# Binding a strand face of the Actinokineospora DUF4279 protein

An exposed face of β-strands poses a mixed chemical problem: nonpolar side chains and glycines lie beside charged groups, and a binder must cover the former while accommodating the latter. Here, a 77-residue helical minibinder was modelled against such a site on a DUF4279 domain-containing protein from Actinokineospora. All structures and binding effects came from computation, and none was measured.

Target sequence: MTAPRRVEVVATGVADTPEQAERMAAAGFGRQVLTPGPTWVDQDSKVAFDLVVGGDGGTDVDALLKQAFDRLAQAEPGLLDLRAAGFGVLVTVVLQLSDDDEVNPGFVLSTEQLAALARIGAEFQVAVYAV

Starting binder: MTEQERARAELDELIRQSNELAARVLDAGFRATPEQMARFKRLKRRAEKLLPNPELFDEKRSSVLLITFFERQAEKN

Structure prediction before any mutation:
Amino acid sequence: MTAPRRVEVVATGVADTPEQAERMAAAGFGRQVLTPGPTWVDQDSKVAFDLVVGGDGGTDVDALLKQAFDRLAQAEPGLLDLRAAGFGVLVTVVLQLSDDDEVNPGFVLSTEQLAALARIGAEFQVAVYAV
Amino acid sequence: MTEQERARAELDELIRQSNELAARVLDAGFRATPEQMARFKRLKRRAEKLLPNPELFDEKRSSVLLITFFERQAEKN
Repeated sequence: MTAPRRVEVVATGVADTPEQAERMAAAGFGRQVLTPGPTWVDQDSKVAFDLVVGGDGGTDVDALLKQAFDRLAQAEPGLLDLRAAGFGVLVTVVLQLSDDDEVNPGFVLSTEQLAALARIGAEFQVAVYAV
Repeated sequence: MTEQERARAELDELIRQSNELAARVLDAGFRATPEQMARFKRLKRRAEKLLPNPELFDEKRSSVLLITFFERQAEKN
């Protein structure tokens, strides 16, 4: 049984304030400046953030989900602050498959994982890309 | 210019346009006009068609998913 060509779990969001951006960076999220101010992360800057877990094929999607949710648990205080300010998070399972793949990359979200998504106000997406 | 270089240039431009639109929508409290929502959907669709290229995927996936994030956030408002 062959794993999909590429499997990733990605959490995507936006920080509204420099304090939120620093909190997310301290949780290990990567940052991307949307609206640069006079300095990179100042009061006028808007920052997108994401967390990417996974990579090349052969990785169990359930294992990647566990890793991603462990990281989200570490970031939960900051994510709850974002939710309270009206910001959501998008969590995506990314599957990059070829036409020759015969692998069924099924996965299961546990009740604990579903509860975590609900607490942080996350939407969940499965994105499948045919190569 | 190769097909790969053209695809990268097109995707980079779509991402740039999406980021500019997202910044305006963010400054408006995630309120997007119907015209702006239509632009998000068009930018997302075009970007998603280019993303399956393996050389572009690693570099651009996060930026393309951000388009989806903003589309979803704005739609809820």

Binder helix 3 lay across the target's strands, with helix 1 alongside. Each round changed the baseline, meaning the best design up to that point, and was compared with it.

## The strand face and its rim

Round 1 made the change F69V in helix 3, where the phenylalanine covered target T12, G13, V14, G88, V89 and L90. The predicted interface was far worse than that of the baseline. The variant could not be placed reliably on the target. Glycines leave room for a ring to lie close to the backbone, and valine was probably too short to fill that space.

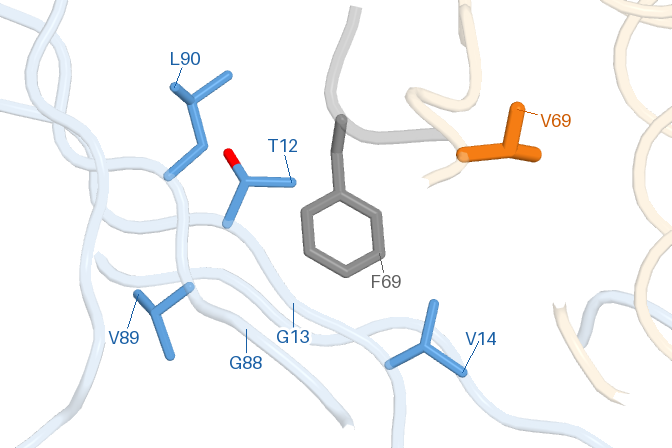
F69V laid onto the earlier design's pose near target T12, G13, V14 and G88–L90, with the old side chain gray, the new one orange and target residues blue. Throughout, dashed lines are the polar contacts of just the one model drawn; the text goes by what most predictions agree on, which may be fewer bonds.

Round 2 tested R61Y in helix 3, replacing an arginine that formed a salt bridge with target E8 and rested against V52. The variant was predicted to lose affinity. Tyrosine hydrogen-bonded to E8 and lay against target V10 and V94, but these contacts apparently did not repay the loss of the charge pair.

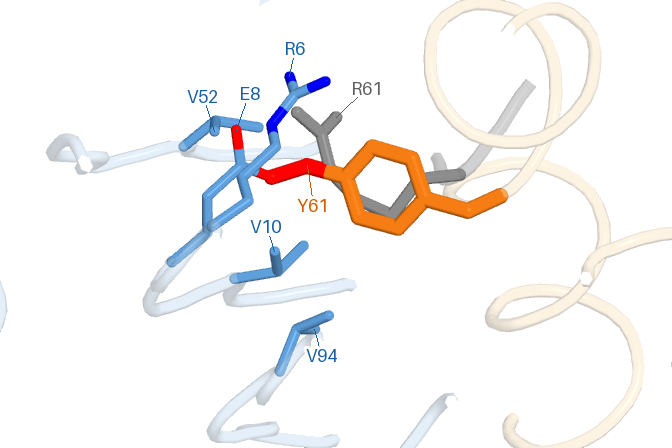
R61Y with target R6, E8, V10, V52 and V94.

Round 3 introduced F69D, again replacing the ring over target G13 and G88. Modelled association was strongly disfavored relative to the baseline. No dependable binding arrangement emerged. Aspartate probably both left the patch uncovered and brought a charge that would be costly to bury.

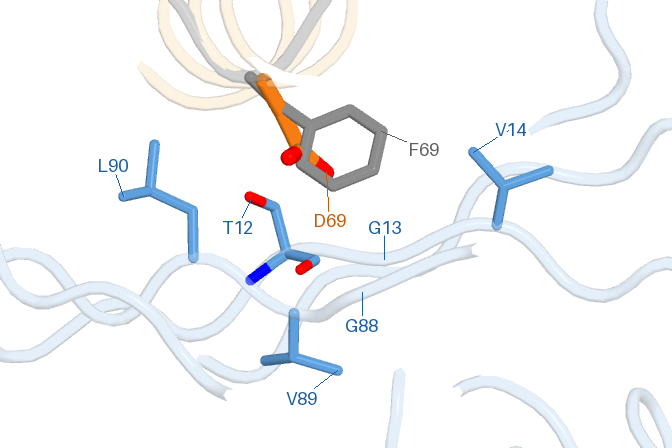
F69D with target T12, G13, V14 and G88–L90.

In round 4, D58E lengthened a helix 3 residue paired with target R6. The computed interface was about equal to the baseline's, and the change was not kept. Glutamate retained the salt bridge and also leaned on R6, while binder F57 lost contact with R6 and binder L26 with target V14. Either acid seemed to serve.

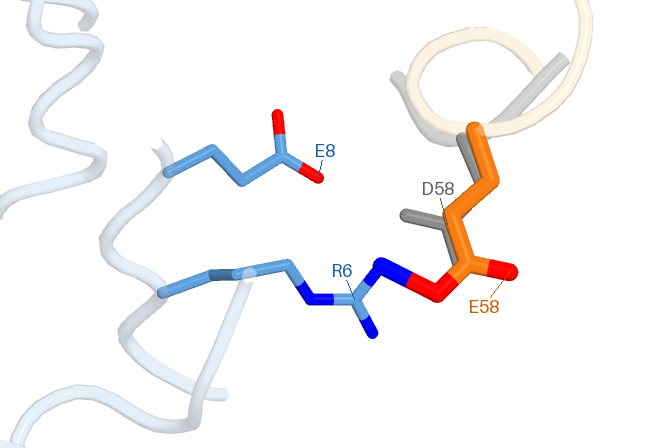
D58E with target R6 and E8.

Round 5 made A23Q in helix 1, where alanine only grazed target T35. The variant was expected to roughly keep the baseline's affinity and was not adopted. Glutamine brushed target L34 and T35, and binder L66 also reached L34, but these additions evidently mattered little.

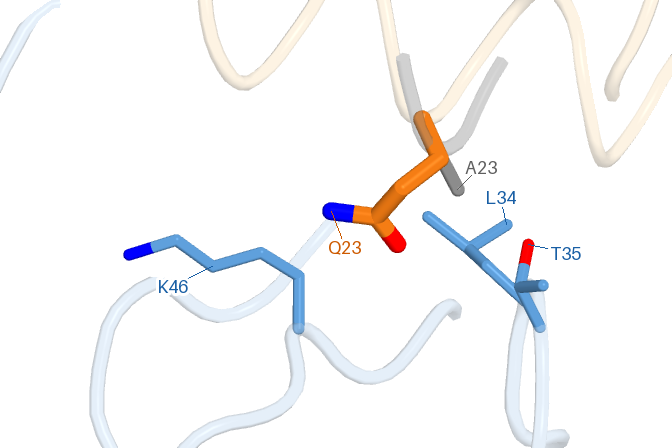
A23Q with target L34, T35 and K46.

Round 6 tested R72N in helix 3, whose arginine lay against target E123 and formed a salt bridge with it. Predicted association was far less favorable than for the baseline. The variant's placement was uncertain. Asparagine lacks both the reach and the charge of arginine, suggesting that this pairing helped anchor the helix.

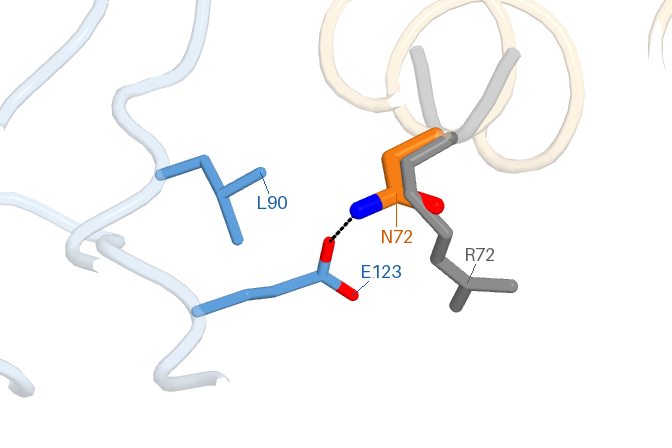
R72N with target L90 and E123.

## The flanking helices and the start of helix 3

Round 7 introduced A47L in helix 2, at a position with no persistent target contact. The predicted interface was far better, and this variant became the baseline. Leucine made no persistent contact either. Binder R61 gained packing on target V94, while binder L51 and L66 lost contact with target Y129 and T12, respectively. These shifts do not explain the gain, although leucine may have improved the binder's own helical packing.

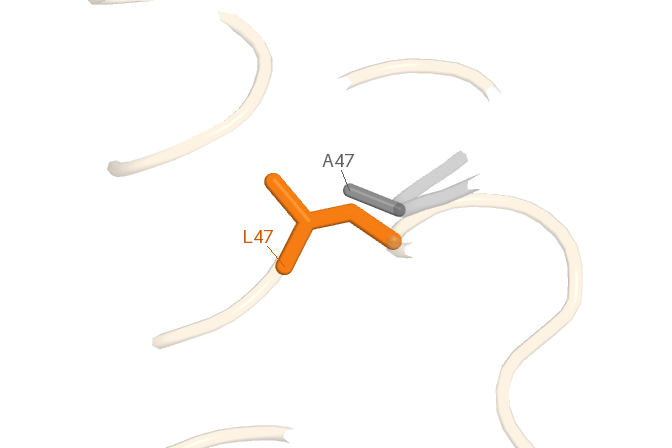
A47L, with no target residue close enough to be drawn.

Round 8 combined L26V/F30Y/S62Y. In helix 1, L26 touched target V14 and K46; F30, in the following loop, touched target F87; and S62 in helix 3 hydrogen-bonded to target D50. The variant was predicted to lose much affinity. V26 met target W40 and K46, Y30 met V14, D16 and F87, and Y62 lay against D50 while hydrogen-bonding to Q32. Binder Q73 gained contacts with target G86 and F87, but binder F69 lost G88 and V89, and binder D27 lost its salt bridge to K46. Displacement of the F69 ring may have contributed, though no single change could be blamed.

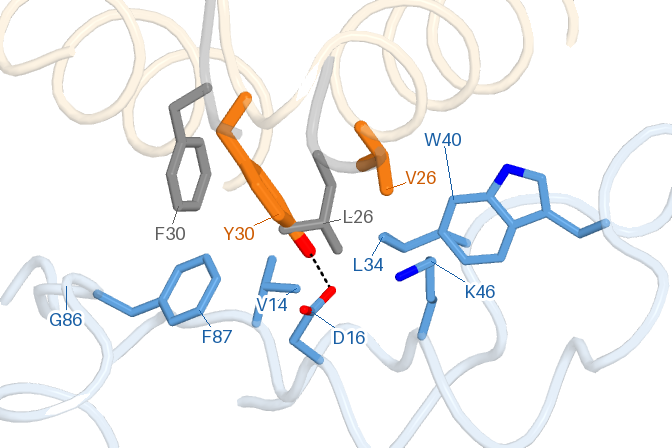
L26V and F30Y with target V14, D16, L34, W40, K46, G86 and F87.

Round 9 made R16Q in helix 1, where arginine had no lasting contact with the target. Modelled association was on par with the baseline, which was retained. Glutamine also stayed clear of the target, consistent with a position outside the interface.

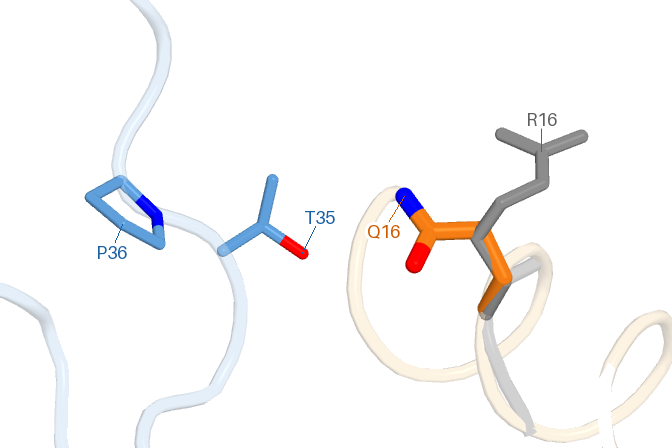
R16Q with target T35 and P36.

In round 10, F57Y altered a helix 3 ring that rested on target R6, Q96 and Y129. The computed interface was better, and the change was carried forward with A47L. Tyrosine kept R6 and Q96, gave up Y129, and both packed against and hydrogen-bonded to target E8. Binder L66 regained target T12, while binder R61 left V94. The hydroxyl plausibly suited this polar rim, and unlike R61Y, it reached E8 without sacrificing the arginine.

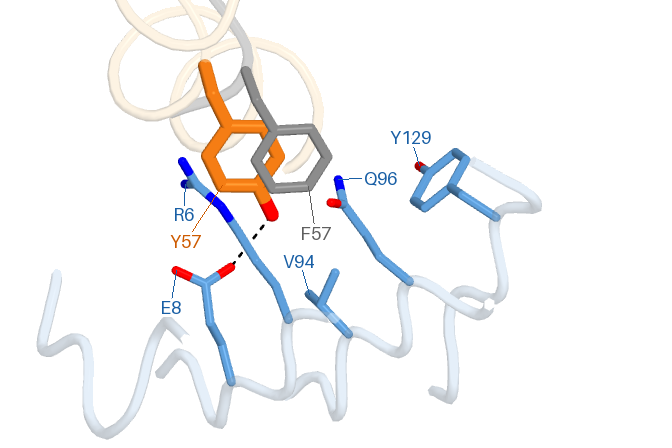
F57Y with target R6, E8, V94, Q96 and Y129.

## The glycine patch and the target's N-terminal edge

Round 11 combined A22S/R61K/F69K. A22 in helix 1 skimmed target L34, R61 paired with target E8 and touched V52, and F69 covered the patch around target G13 and G88. A large loss of affinity was predicted. The variant had no reliable position on the target. Loss of the ring would fit rounds 1 and 3, but the three changes were not separated.

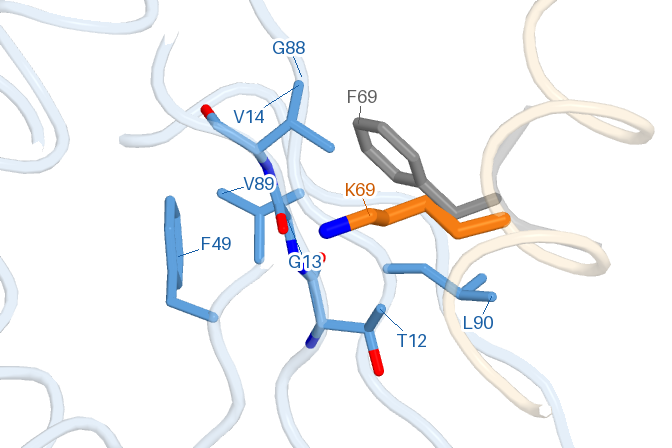
F69K laid onto the earlier design's pose, with target T12, G13, V14, F49 and G88–L90.

Round 12 tested P54D at the start of helix 3, where the baseline's proline made no consistent target contact. Predicted association was about as favorable as before, so the baseline stood. Aspartate formed a salt bridge with target R6, perhaps worth little because exposed charge pairs compete with water.

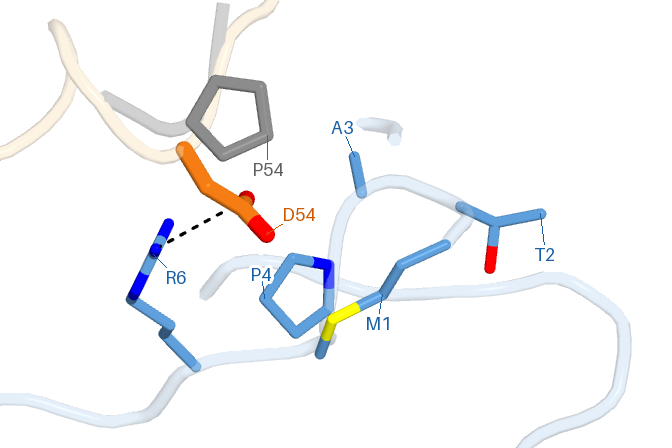
P54D with target M1–P4 and R6.

Round 13 made F69Q, replacing the ring that spanned target T12–V14 and G88–L90. The modelled interface was far worse than the baseline's. Glutamine hydrogen-bonded to the backbone of T12 and G88 and touched G13 and L90, but no longer covered V14 or V89; binder L66 also lost target T12. Polar bonds apparently could not substitute for a broad nonpolar surface.

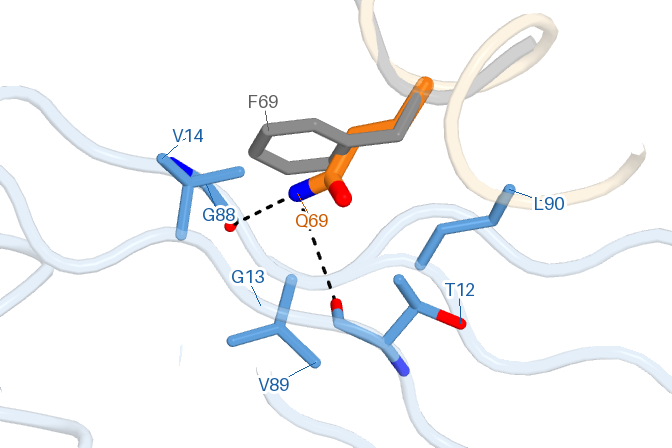
F69Q with target T12, G13, V14 and G88–L90.

## The periphery of the interface

Round 14 introduced D27F in helix 1, where aspartate lay against target K46 in a salt bridge. The variant was expected to hold roughly the baseline's affinity and was set aside. Phenylalanine packed against target W40, while binder E20 reached target P36 and G37, and binder A23 reached P36. New packing may have offset the lost charge pair.

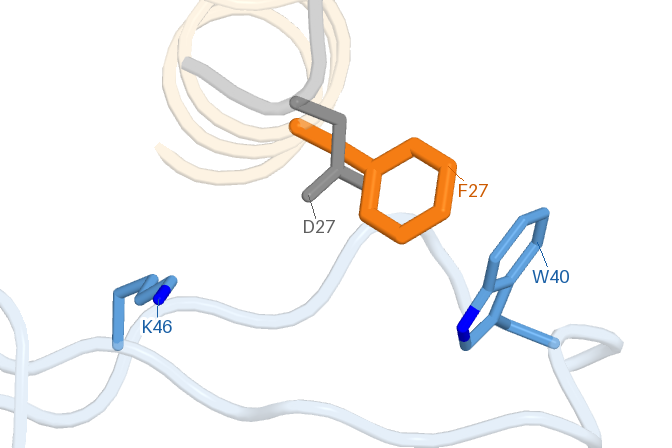
D27F with target W40 and K46.

In round 15, N19S shortened a helix 1 residue that rested on target L34. Computed association was comparable to that of the baseline, which remained in place. Serine hydrogen-bonded to target Q32 instead, apparently an even trade.

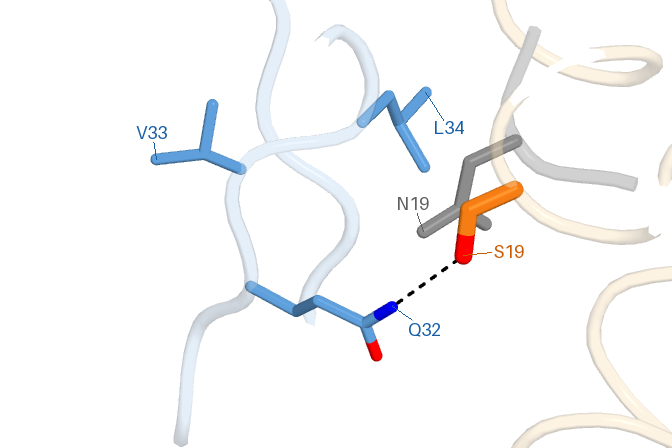
N19S with target Q32, V33 and L34.

Round 16 combined R39E in helix 2 with P54D/K60A in helix 3; none of the original residues held a stable target contact. The predicted interface was better, and all three changes entered the baseline. D54 paired with target R6, while E39 and A60 remained out of steady contact. The backbone of binder L51 gained a hydrogen bond to target Q96, and binder P52 met target V131. Since P54D alone had made little difference, the gain presumably involved one or both of the other changes, perhaps through altered charge or helix positioning.

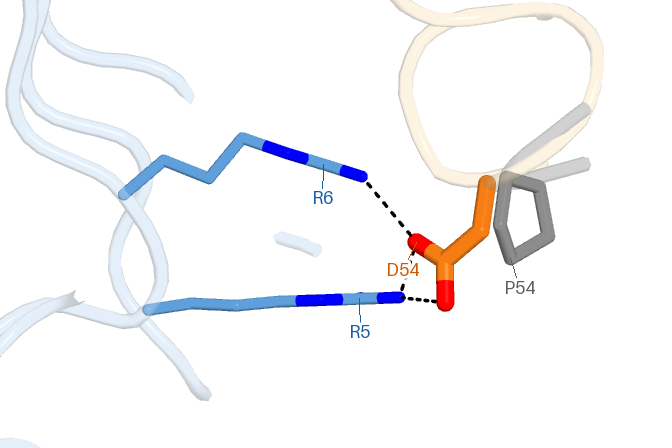
P54D with target R5 and R6.

Round 17 made A23G in helix 1, where alanine lightly touched target L34. The variant was predicted to keep about the same affinity, and the baseline was retained. Glycine skimmed L34 too, suggesting that the methyl group contributed little.

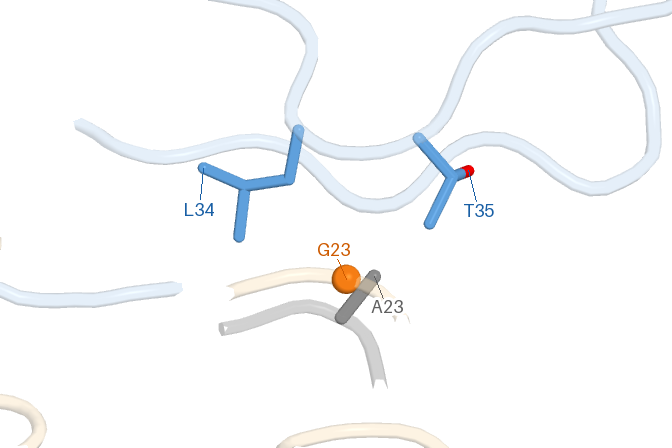
A23G with target L34 and T35.

## The complete interface

The best design came from round 16 and carried R39E/A47L/P54D/F57Y/K60A. Its interface was modelled with confidence, and its predicted binding was far better than that of the starting design.

Final binder: MTEQERARAELDELIRQSNELAARVLDAGFRATPEQMAEFKRLKRRLEKLLPNDELYDEARSSVLLITFFERQAEKN

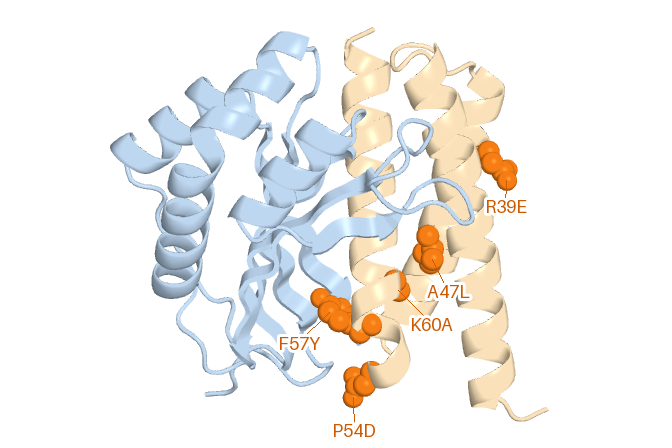
The final complex, with the target pale blue, the binder pale orange and side chains that differ from the start as orange spheres.

The predictions favored a broad, nonpolar ring at binder position 69, over the target patch around G13 and G88; every smaller, polar or charged replacement tried fared far worse. Binder L65, L66 and F70 extended this nonpolar cover, though they were never varied. Around it, the predictions favored arginine at binder position 72 for target E123, arginine at 61 and tyrosine at 57 for target E8, and either acid at 58. Leucine at binder position 47 was strongly favored despite making no steady target contact.

Binder positions 16, 19, 23 and 27 tolerated the changes tried, without predicted benefit. The predictions argued against giving up the F69 ring or the R61 and R72 charge pairs, even for new hydrogen bonds, and against the combination L26V/F30Y/S62Y, whose added contacts came with poorer coverage of the glycine patch.